Designing a nanobody against a putative bacterial acyl carrier protein

The target is a putative acyl carrier protein from bacteria: MNQADIIAKLQTIFDTVLLDPAVLTPATTAKDVPEWDSLTHISLMVTVEKEFSVRFRVGEVENARNVGELADLILKRMKEA

The starting binder is a nanobody, numbered sequentially along its chain: EVQLVESGGGLVQPGRSLTLSCAASGFTDDIYPAGWYRQAPGKQRELVAAIISGMTEYADSVKGRFTISRDNAKNSIYLQMNSLRPEDTALYYCARLYENSGGTLRLVWGQGTQVTVSS

Backbone model:
């Protein structure tokens, strides 16, 4: 599984959680997704943890500056499972 | 089938209070994130208040005036709105993260309840 595969699964998760989801690319940031707020953030991360069977450390997700970095973090945590 | 139903909206004068209720049916677990959003005509929908495992967060525009709460026994969330202002006029939605029997998570939305604050 590579970054592109992770982003494709993230797209499905975003489509489920958000009403009018953005199309995700590795460069997509939180500013590019108007519906990304504190409730949707937590909802997305709970869903990501469950879908990929990973657990994030406190503050770790917030260090990812875009979807590409988030996908890389997911890949890293999947290898550690 | 899961459903969220908002109630408690209405027309009120500035400075008055309303309590919004969001009743859930079909949900099997209530530990997941939930919150209230609002959308005024011509504006983007915005998060007003959120509750996650007892931690709460509020939009700056409503801090000190609005309080979110959750009653797990009644499978409901509430929004107490005090000191209402004309700018609080909006359609108010509740939203709640739901896990189905297959373990799939999705965010579920209600239909909304209208709050109008006008002299």
């Amino acid at each position: 599984m590579n970054q592109a595969d992770i982003i494709a699964k993230l797209q499905t998760i975003f489509d489920t959680v958000l009403l009018d989801p953005a199309v995700l690319t590795p460069a997509t940031t939180a500013k590019d997704v108007p519906e990304w707020d504190s409730l949707t953030h937590i909802s997305l991360m709970v869903t990501v943890e469950k879908e990929f069977s990973v657990r994030f450390r406190v503050g770790e997700v917030e260090n990812a500056r875009n979807v590409g970095e988030l996908a890389d973090l997911i890949l890293k945590r999947m290898k550690e499972a | 089938e899961v459903q969220l139903v908002e109630s408690g909206g209405g027309l009120v004068q500035p400075g008055r209070s309303l309590t919004l209720s969001c009743a859930a049916s079909g949900f099997t677990d209530d530990i997941y994130p939930a919150g209230w959003y609002r959308q005024a005509p011509g504006k983007q929908r915005e998060l007003v208040a959120a509750i996650i495992s007892g931690m709460t967060e509020y939009a700056d525009s409503v801090k000190g005036r609005f309080t979110i709460s959750r009653d797990n026994a009644k499978n409901s969330i509430y929004l107490q709105m005090n000191s209402l202002r004309p700018e609080d006029t909006a359609l108010y939605y509740c939203a709640r993260l739901y896990e189905n029997s297959g373990g799939t998570l999705r965010l579920v939305w209600g239909q909304g309840t209208q709050v109008t604050v006008s002299s």

Everything said here about structures and binding comes from computational prediction rather than measurement.

What does Leu97Tyr, in the binder's CDR3 loop, do to the starting design? Predicted affinity is far lower. Leu97 rests against Ser43 and Val46 on a target helix, whereas the tyrosine variant cannot be placed reliably on the target. The large ring may need more room than this site offers.

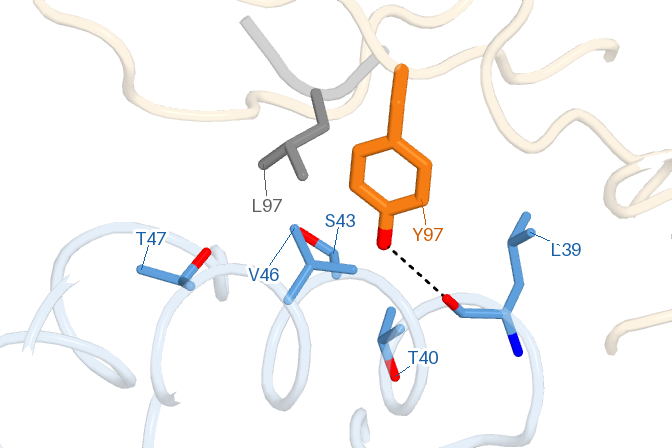
Leu97Tyr is shown with target Leu39, Thr40, Ser43, Val46 and Thr47, with the old side chain gray, the new one orange and target residues blue. These views use one predicted model apiece and draw its polar contacts as dashes; the text counts only contacts that most of the models share.

How does a smaller side chain fare there, with Leu97Val? It ranks worse, and the starting design remains the running best. No dependable binding arrangement emerges. Valine is shorter and branches near the backbone, so it may fail to reach target Ser43 and Val46 as leucine does.

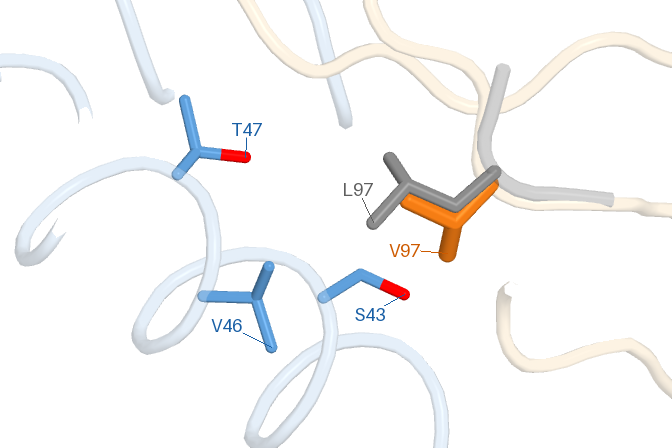
Leu97Val is laid onto the earlier pose beside target Ser43, Val46 and Thr47.

What follows from pairing Pro33Gly in CDR1 with Arg106Leu in CDR3? The pair is expected to enhance affinity, and both changes enter the running best. Arg106 only grazes target Thr16, while Leu106 makes a nonpolar contact with target Val17. Position 33 gives up packing against target Ile42 and just brushes target Leu39.

The surrounding contacts shift too. Binder Tyr32 moves from target Val46 to Ile42, and binder Gln44 and Ile52 gain target Pro34 and Ser38, respectively. Binder Leu47 loses target Leu39, and binder Leu97 loses target Val46. Glycine may let the binder settle differently, but this step cannot divide the credit.

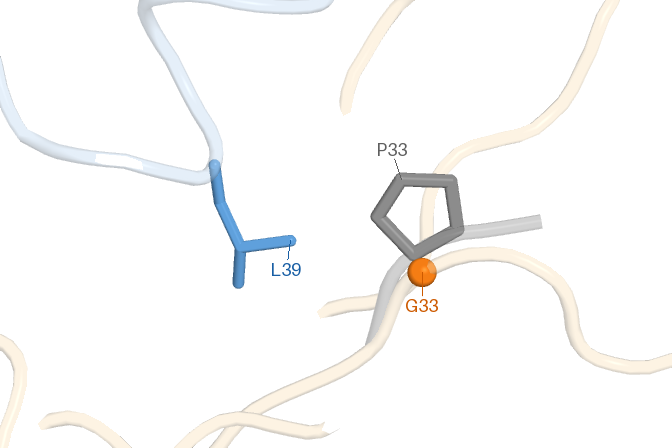
Pro33Gly appears near target Leu39, with the old binder laid onto the new pose.

What is the effect of Tyr32Trp in CDR1 with Leu105Met in CDR3? It is computed to be unfavorable. Either ring at 32 lies against target Ile42. Met105 keeps leucine's backbone hydrogen bond to target Ser43 and its contact with target Val46, and adds packing against that serine. These similar contacts do not explain the decline.

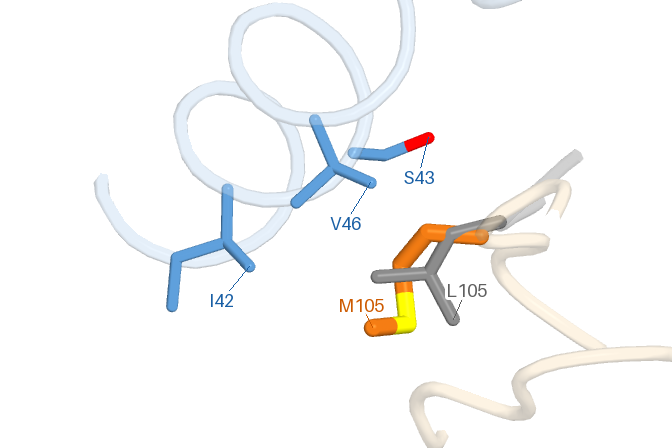
Leu105Met is drawn with target Ile42, Ser43 and Val46.

What happens when Gly35Val adds a side chain in CDR1? Predicted affinity is much lower. Gly35 is just within reach of target Leu39, and with valine the complex has no trustworthy model. A plausible reading is that glycine leaves space that the target's leucine needs.

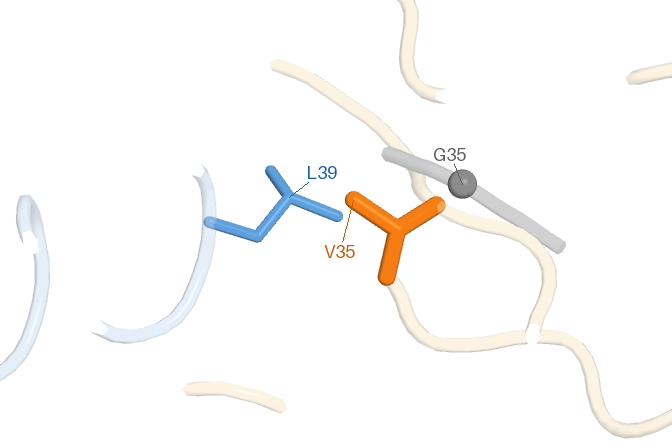
Gly35Val is overlaid on the earlier pose next to target Leu39.

How does Ala34Gly in CDR1, combined with Leu97Asn, compare with the running best? The design ranks worse. Position 34 skims target Leu39 either way. Asn97 trades leucine's packing against target Leu39 and Ile42 for hydrogen bonds to target Ser43 and the Leu39 backbone. Gains elsewhere include a salt bridge from binder Glu99 to target Lys50, but binder Gln44 and Ala50 lose their packing. The new bonds may not repay the lost nonpolar contact, though Gly34 could also contribute.

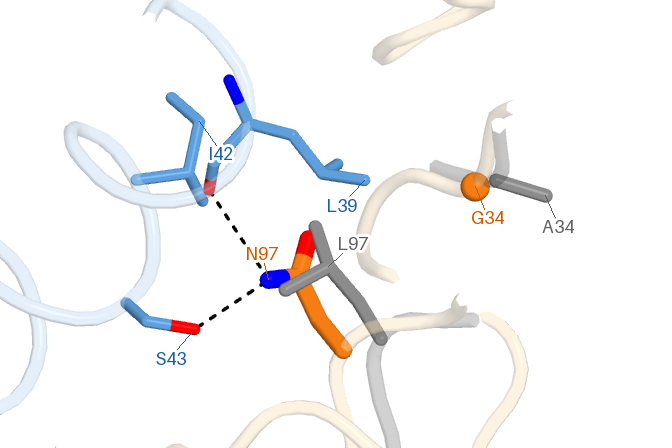
Leu97Asn and Ala34Gly are shown with target Leu39, Ile42 and Ser43.

What about Gly35Ile together with Gly103Glu in CDR3? These changes are expected to reduce affinity sharply. Gly35 lightly touches target Leu39 and Gly103 target Lys50, but the variant has no reliable placement, so a salt bridge to that lysine cannot be assumed. Crowding at 35 would agree with the valine result.

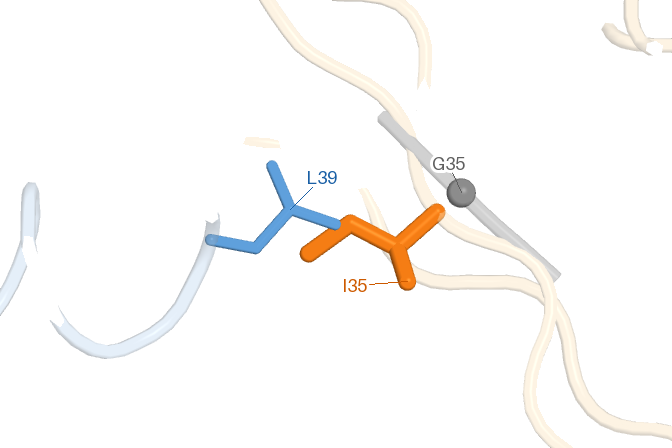
Gly35Ile is laid onto the earlier pose beside target Leu39.

What does Leu105Thr do on its own? Predicted affinity is lower. Threonine preserves the backbone hydrogen bond to target Ser43 and the contact with target Val46. Binder Thr104 gains a hydrogen bond to target Lys50, while binder Tyr32 loses target Ile42. A smaller, more polar side chain probably covers this part of the helix less well.

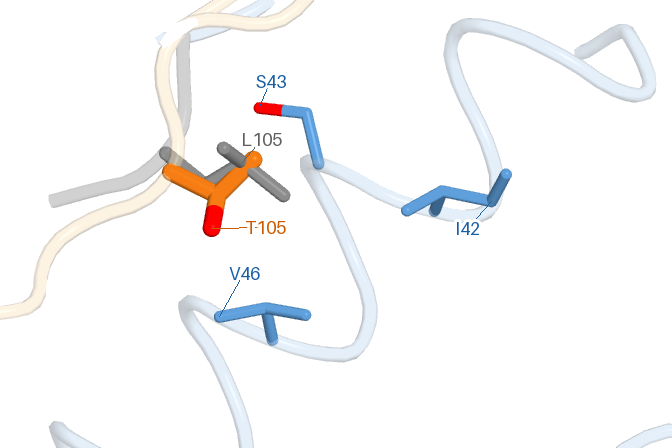
Leu105Thr appears alongside target Ile42, Ser43 and Val46.

Suppose Gly35Ala comes with Leu107Gly in CDR3: what results? The pair is computed to be strongly unfavorable. Beforehand, both positions brush target Leu39, and Leu107 also brushes target Thr40; afterward, the binding geometry is uncertain. Even a methyl group may be too much at 35, although removing the leucine could also loosen CDR3.

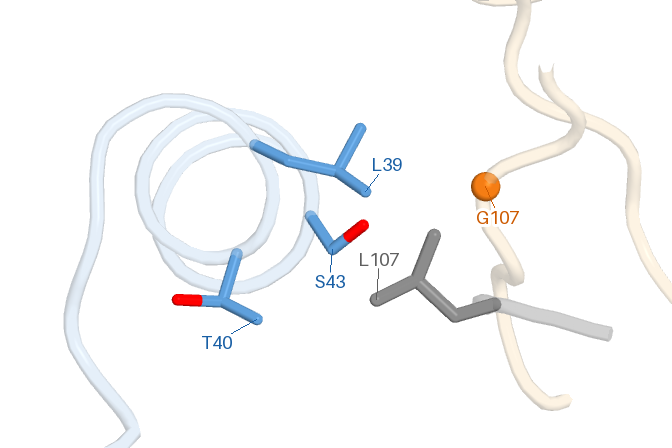
Leu107Gly is drawn with target Leu39, Thr40 and Ser43.

How does Leu97Asn fare when its partner is Thr104Ile in CDR3? This combination ranks worse. Asn97 hydrogen-bonds to target Ser43 but gives up packing against target Leu39 and Ile42, and binder Ala50 loses target Leu39 as well. Ile104 turns a faint contact with target Thr47 into firm packing, and binder Leu105 gains contacts along the helix. Both asparagine designs leave target Leu39 less covered, which may be their shared weakness.

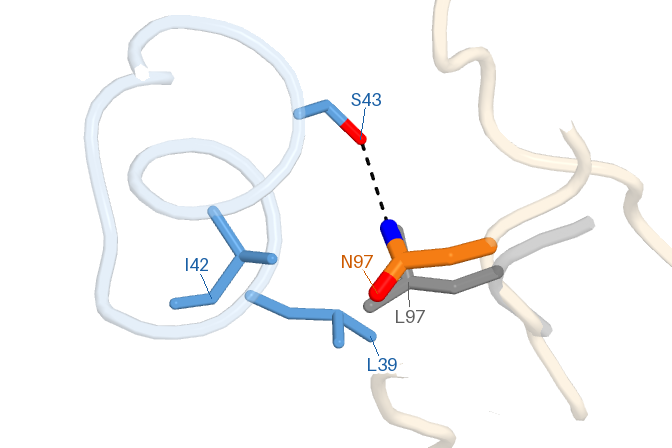
Leu97Asn is shown beside target Leu39, Ile42 and Ser43.

What comes of Met55Ser in CDR2 plus Leu106Pro? Predicted affinity is about the same, and neither change is kept. Position 55 has no lasting target contact in either form. Pro106 gives up target Val17 and only grazes target Ser43, while binder Thr104 gains target Lys50 and binder Ala50 loses target Leu39. The packing at 106 therefore seems replaceable.

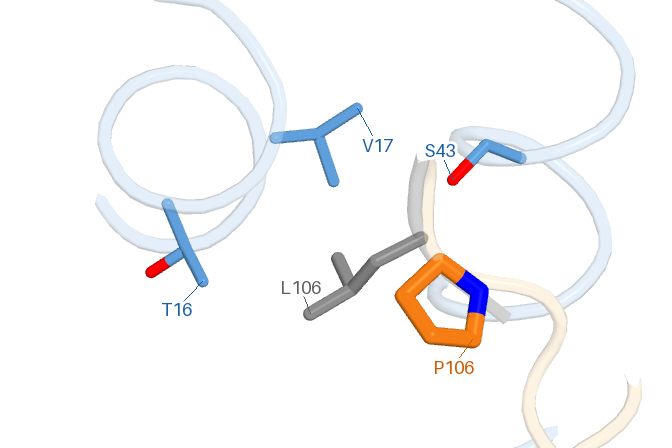
Leu106Pro appears with target Thr16, Val17 and Ser43.

How does the binder respond to Gly33Tyr? The change is expected to reduce affinity greatly. Glycine lies at the edge of target Leu39, and the tyrosine variant finds no convincing fit. A bulky ring here probably obstructs the approach of CDR1.

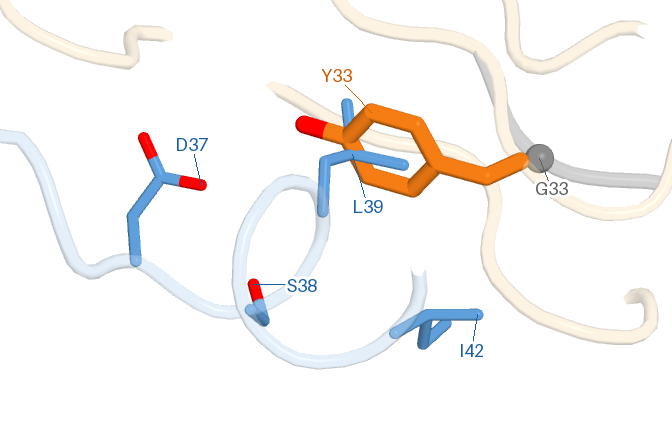
Gly33Tyr is overlaid on the earlier pose with target Asp37, Ser38, Leu39 and Ile42.

And what of the much smaller Gly33Ser? It ranks worse than the running best. Serine keeps the faint contact with target Leu39 and adds one with target Ile42, but binder Tyr32 stops packing against that isoleucine. Together with the proline and tyrosine results, this suggests that position 33 does best without a side chain.

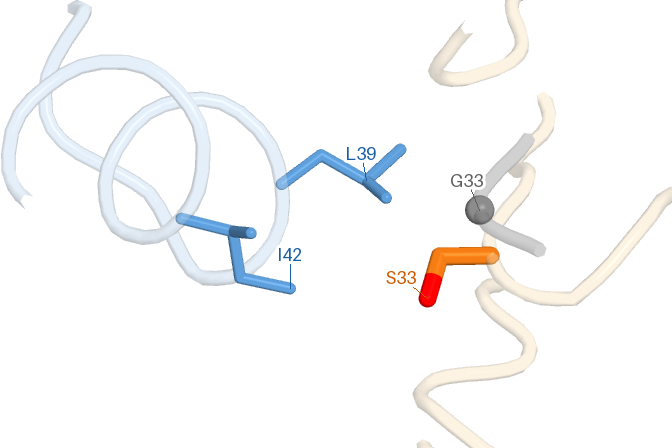
Gly33Ser is drawn next to target Leu39 and Ile42.

What do Thr104Ala and Leu106Tyr do together? Predicted affinity is far lower. In the running best, Thr104 skims target Thr47 and Lys50, and Leu106 rests on target Val17. The variant yields no dependable complex, so its contacts cannot show which change is responsible.

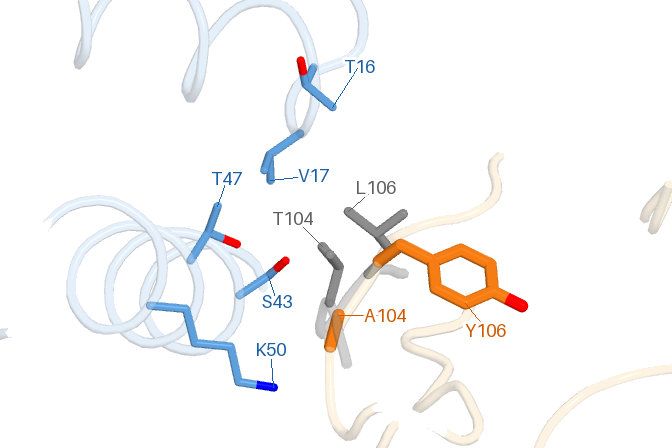
Leu106Tyr and Thr104Ala are shown with target Thr16, Val17, Ser43, Thr47 and Lys50.

Where does Ala34Asp with Leu106Thr leave the design? The step is computed to be unfavorable. Asp34, like alanine, only brushes target Leu39, while Thr106 loses target Val17 and finds no steady replacement. Binder Tyr32 also loses target Ile42, and binder Leu105 loses its backbone hydrogen bond to target Ser43. Those neighboring losses, or a charge placed near the target's leucine, could account for the result.

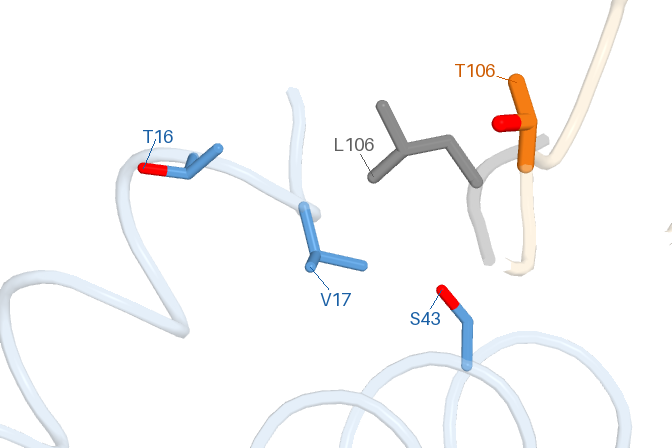
Leu106Thr appears beside target Thr16, Val17 and Ser43.

What is the outcome of two nonpolar exchanges, Leu97Met and Leu105Ile? They are expected to reduce affinity. Met97 retains target Leu39 and Ile42. Ile105 keeps target Val46 and packs against target Ser43, but its backbone hydrogen bond moves from that serine to target Thr47. Binder Thr104 and Leu106 gain packing while binder Tyr32 and Ala50 lose it, a mixed picture with no clear cause.

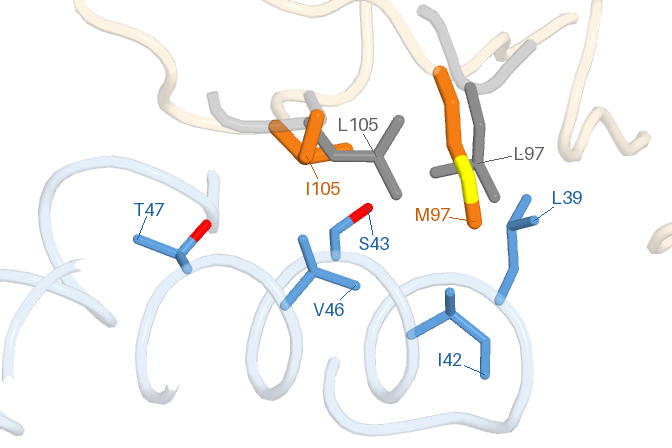
Leu105Ile and Leu97Met are drawn with target Leu39, Ile42, Ser43, Val46 and Thr47.

How does Leu97His compare with the running best? Predicted affinity is higher, and the change is carried forward. Histidine keeps leucine's packing against target Leu39 and Ile42 and adds hydrogen bonds to target Ser43 and the Leu39 backbone. Binder Leu105 also gains packing against target Ile42 and Ser43, plus a backbone hydrogen bond to target Thr47. The compact ring appears to supply both packing and polar bonding, where asparagine offers only the bonds and leucine or methionine only the packing.

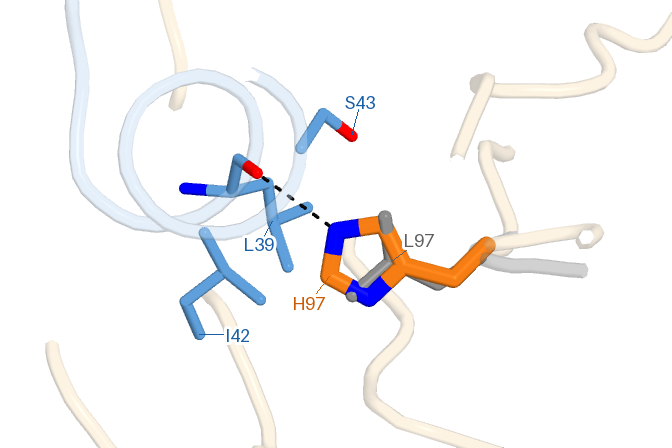
Leu97His is shown with target Leu39, Ile42 and Ser43.

What happens with Ile52Tyr in CDR2 and Glu99Leu in CDR3? The pair is computed to be favorable, and both join the running best. Ile52 contacts target Ser38, Leu39 and Ile42, of which tyrosine keeps Ser38 and Ile42. Leu99 has no steady target contact, so glutamate's salt bridge to target Lys50 disappears, and binder Leu106 loses target Val17. The broad ring may cover its patch better, but the contacts alone do not explain the gain, and neither change is tested separately.

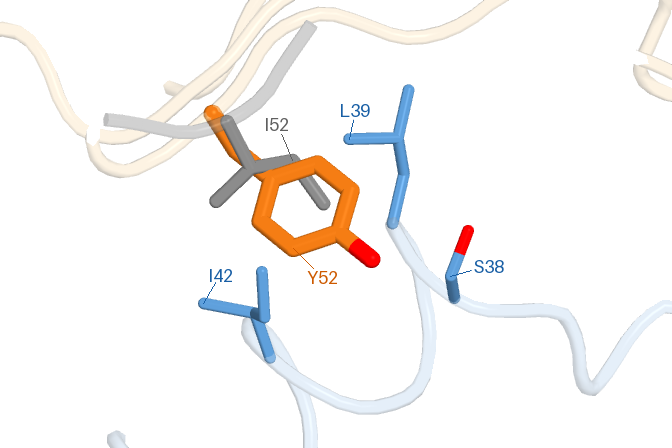
Ile52Tyr appears with target Ser38, Leu39 and Ile42.

What results from Tyr52Phe with Leu105Asn? The design ranks far worse and is set aside. Tyr52 lies against target Ser38 and Ile42, while Leu105 covers target Ile42, Ser43 and Val46 and makes backbone hydrogen bonds to the helix. The variant cannot be positioned reliably. Losing nonpolar surface at 105 would fit the threonine result, though the missing hydroxyl at 52 may matter too.

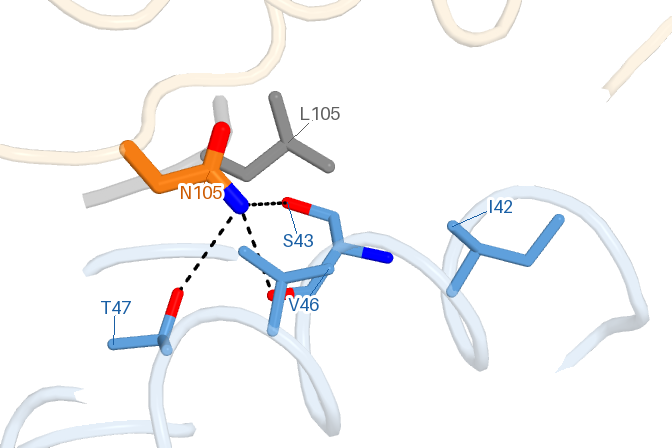
Leu105Asn is drawn beside target Ile42, Ser43, Val46 and Thr47.

The best design overall ranks far better than the start and carries Pro33Gly, Ile52Tyr, Leu97His, Glu99Leu and Arg106Leu: EVQLVESGGGLVQPGRSLTLSCAASGFTDDIYGAGWYRQAPGKQRELVAAIYSGMTEYADSVKGRFTISRDNAKNSIYLQMNSLRPEDTALYYCARHYLNSGGTLLLVWGQGTQVTVSS

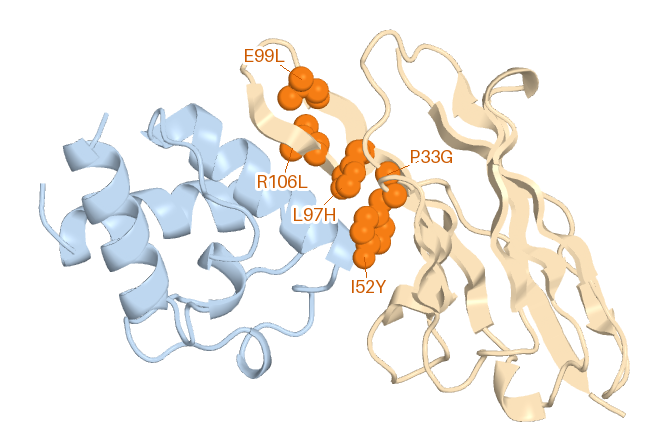
The whole final complex shows the target in pale blue and the binder in pale orange, with side chains that differ from the start as orange spheres.

The predictions favor a binder that surrounds target Leu39 and Ile42 with close packing while hydrogen-bonding to their helix. At binder position 97 they favor histidine, which does both. At 105 they favor leucine, which spans target Ile42, Ser43 and Val46 and makes backbone hydrogen bonds to target Ser43 and Thr47. Tyrosine at 52, against target Ser38 and Ile42, is favored at least in the company of binder Leu99.

Several positions that are never varied support this modelled core. Binder Tyr37 and Glu57 hydrogen-bond to target Asp37 and Ser38, respectively, and binder Leu47, Ala50 and Trp109 meet target Asp37, Leu39 and Leu19 in turn. The salt bridge to target Lys50 and the packing against target Val17 appear dispensable.

The predictions also favor glycine at binder positions 33 and 35, probably to leave room near target Leu39. They argue against adding side chains there, against tyrosine or valine at 97, against small polar residues at 105, and against gaining hydrogen bonds at the expense of the central nonpolar packing.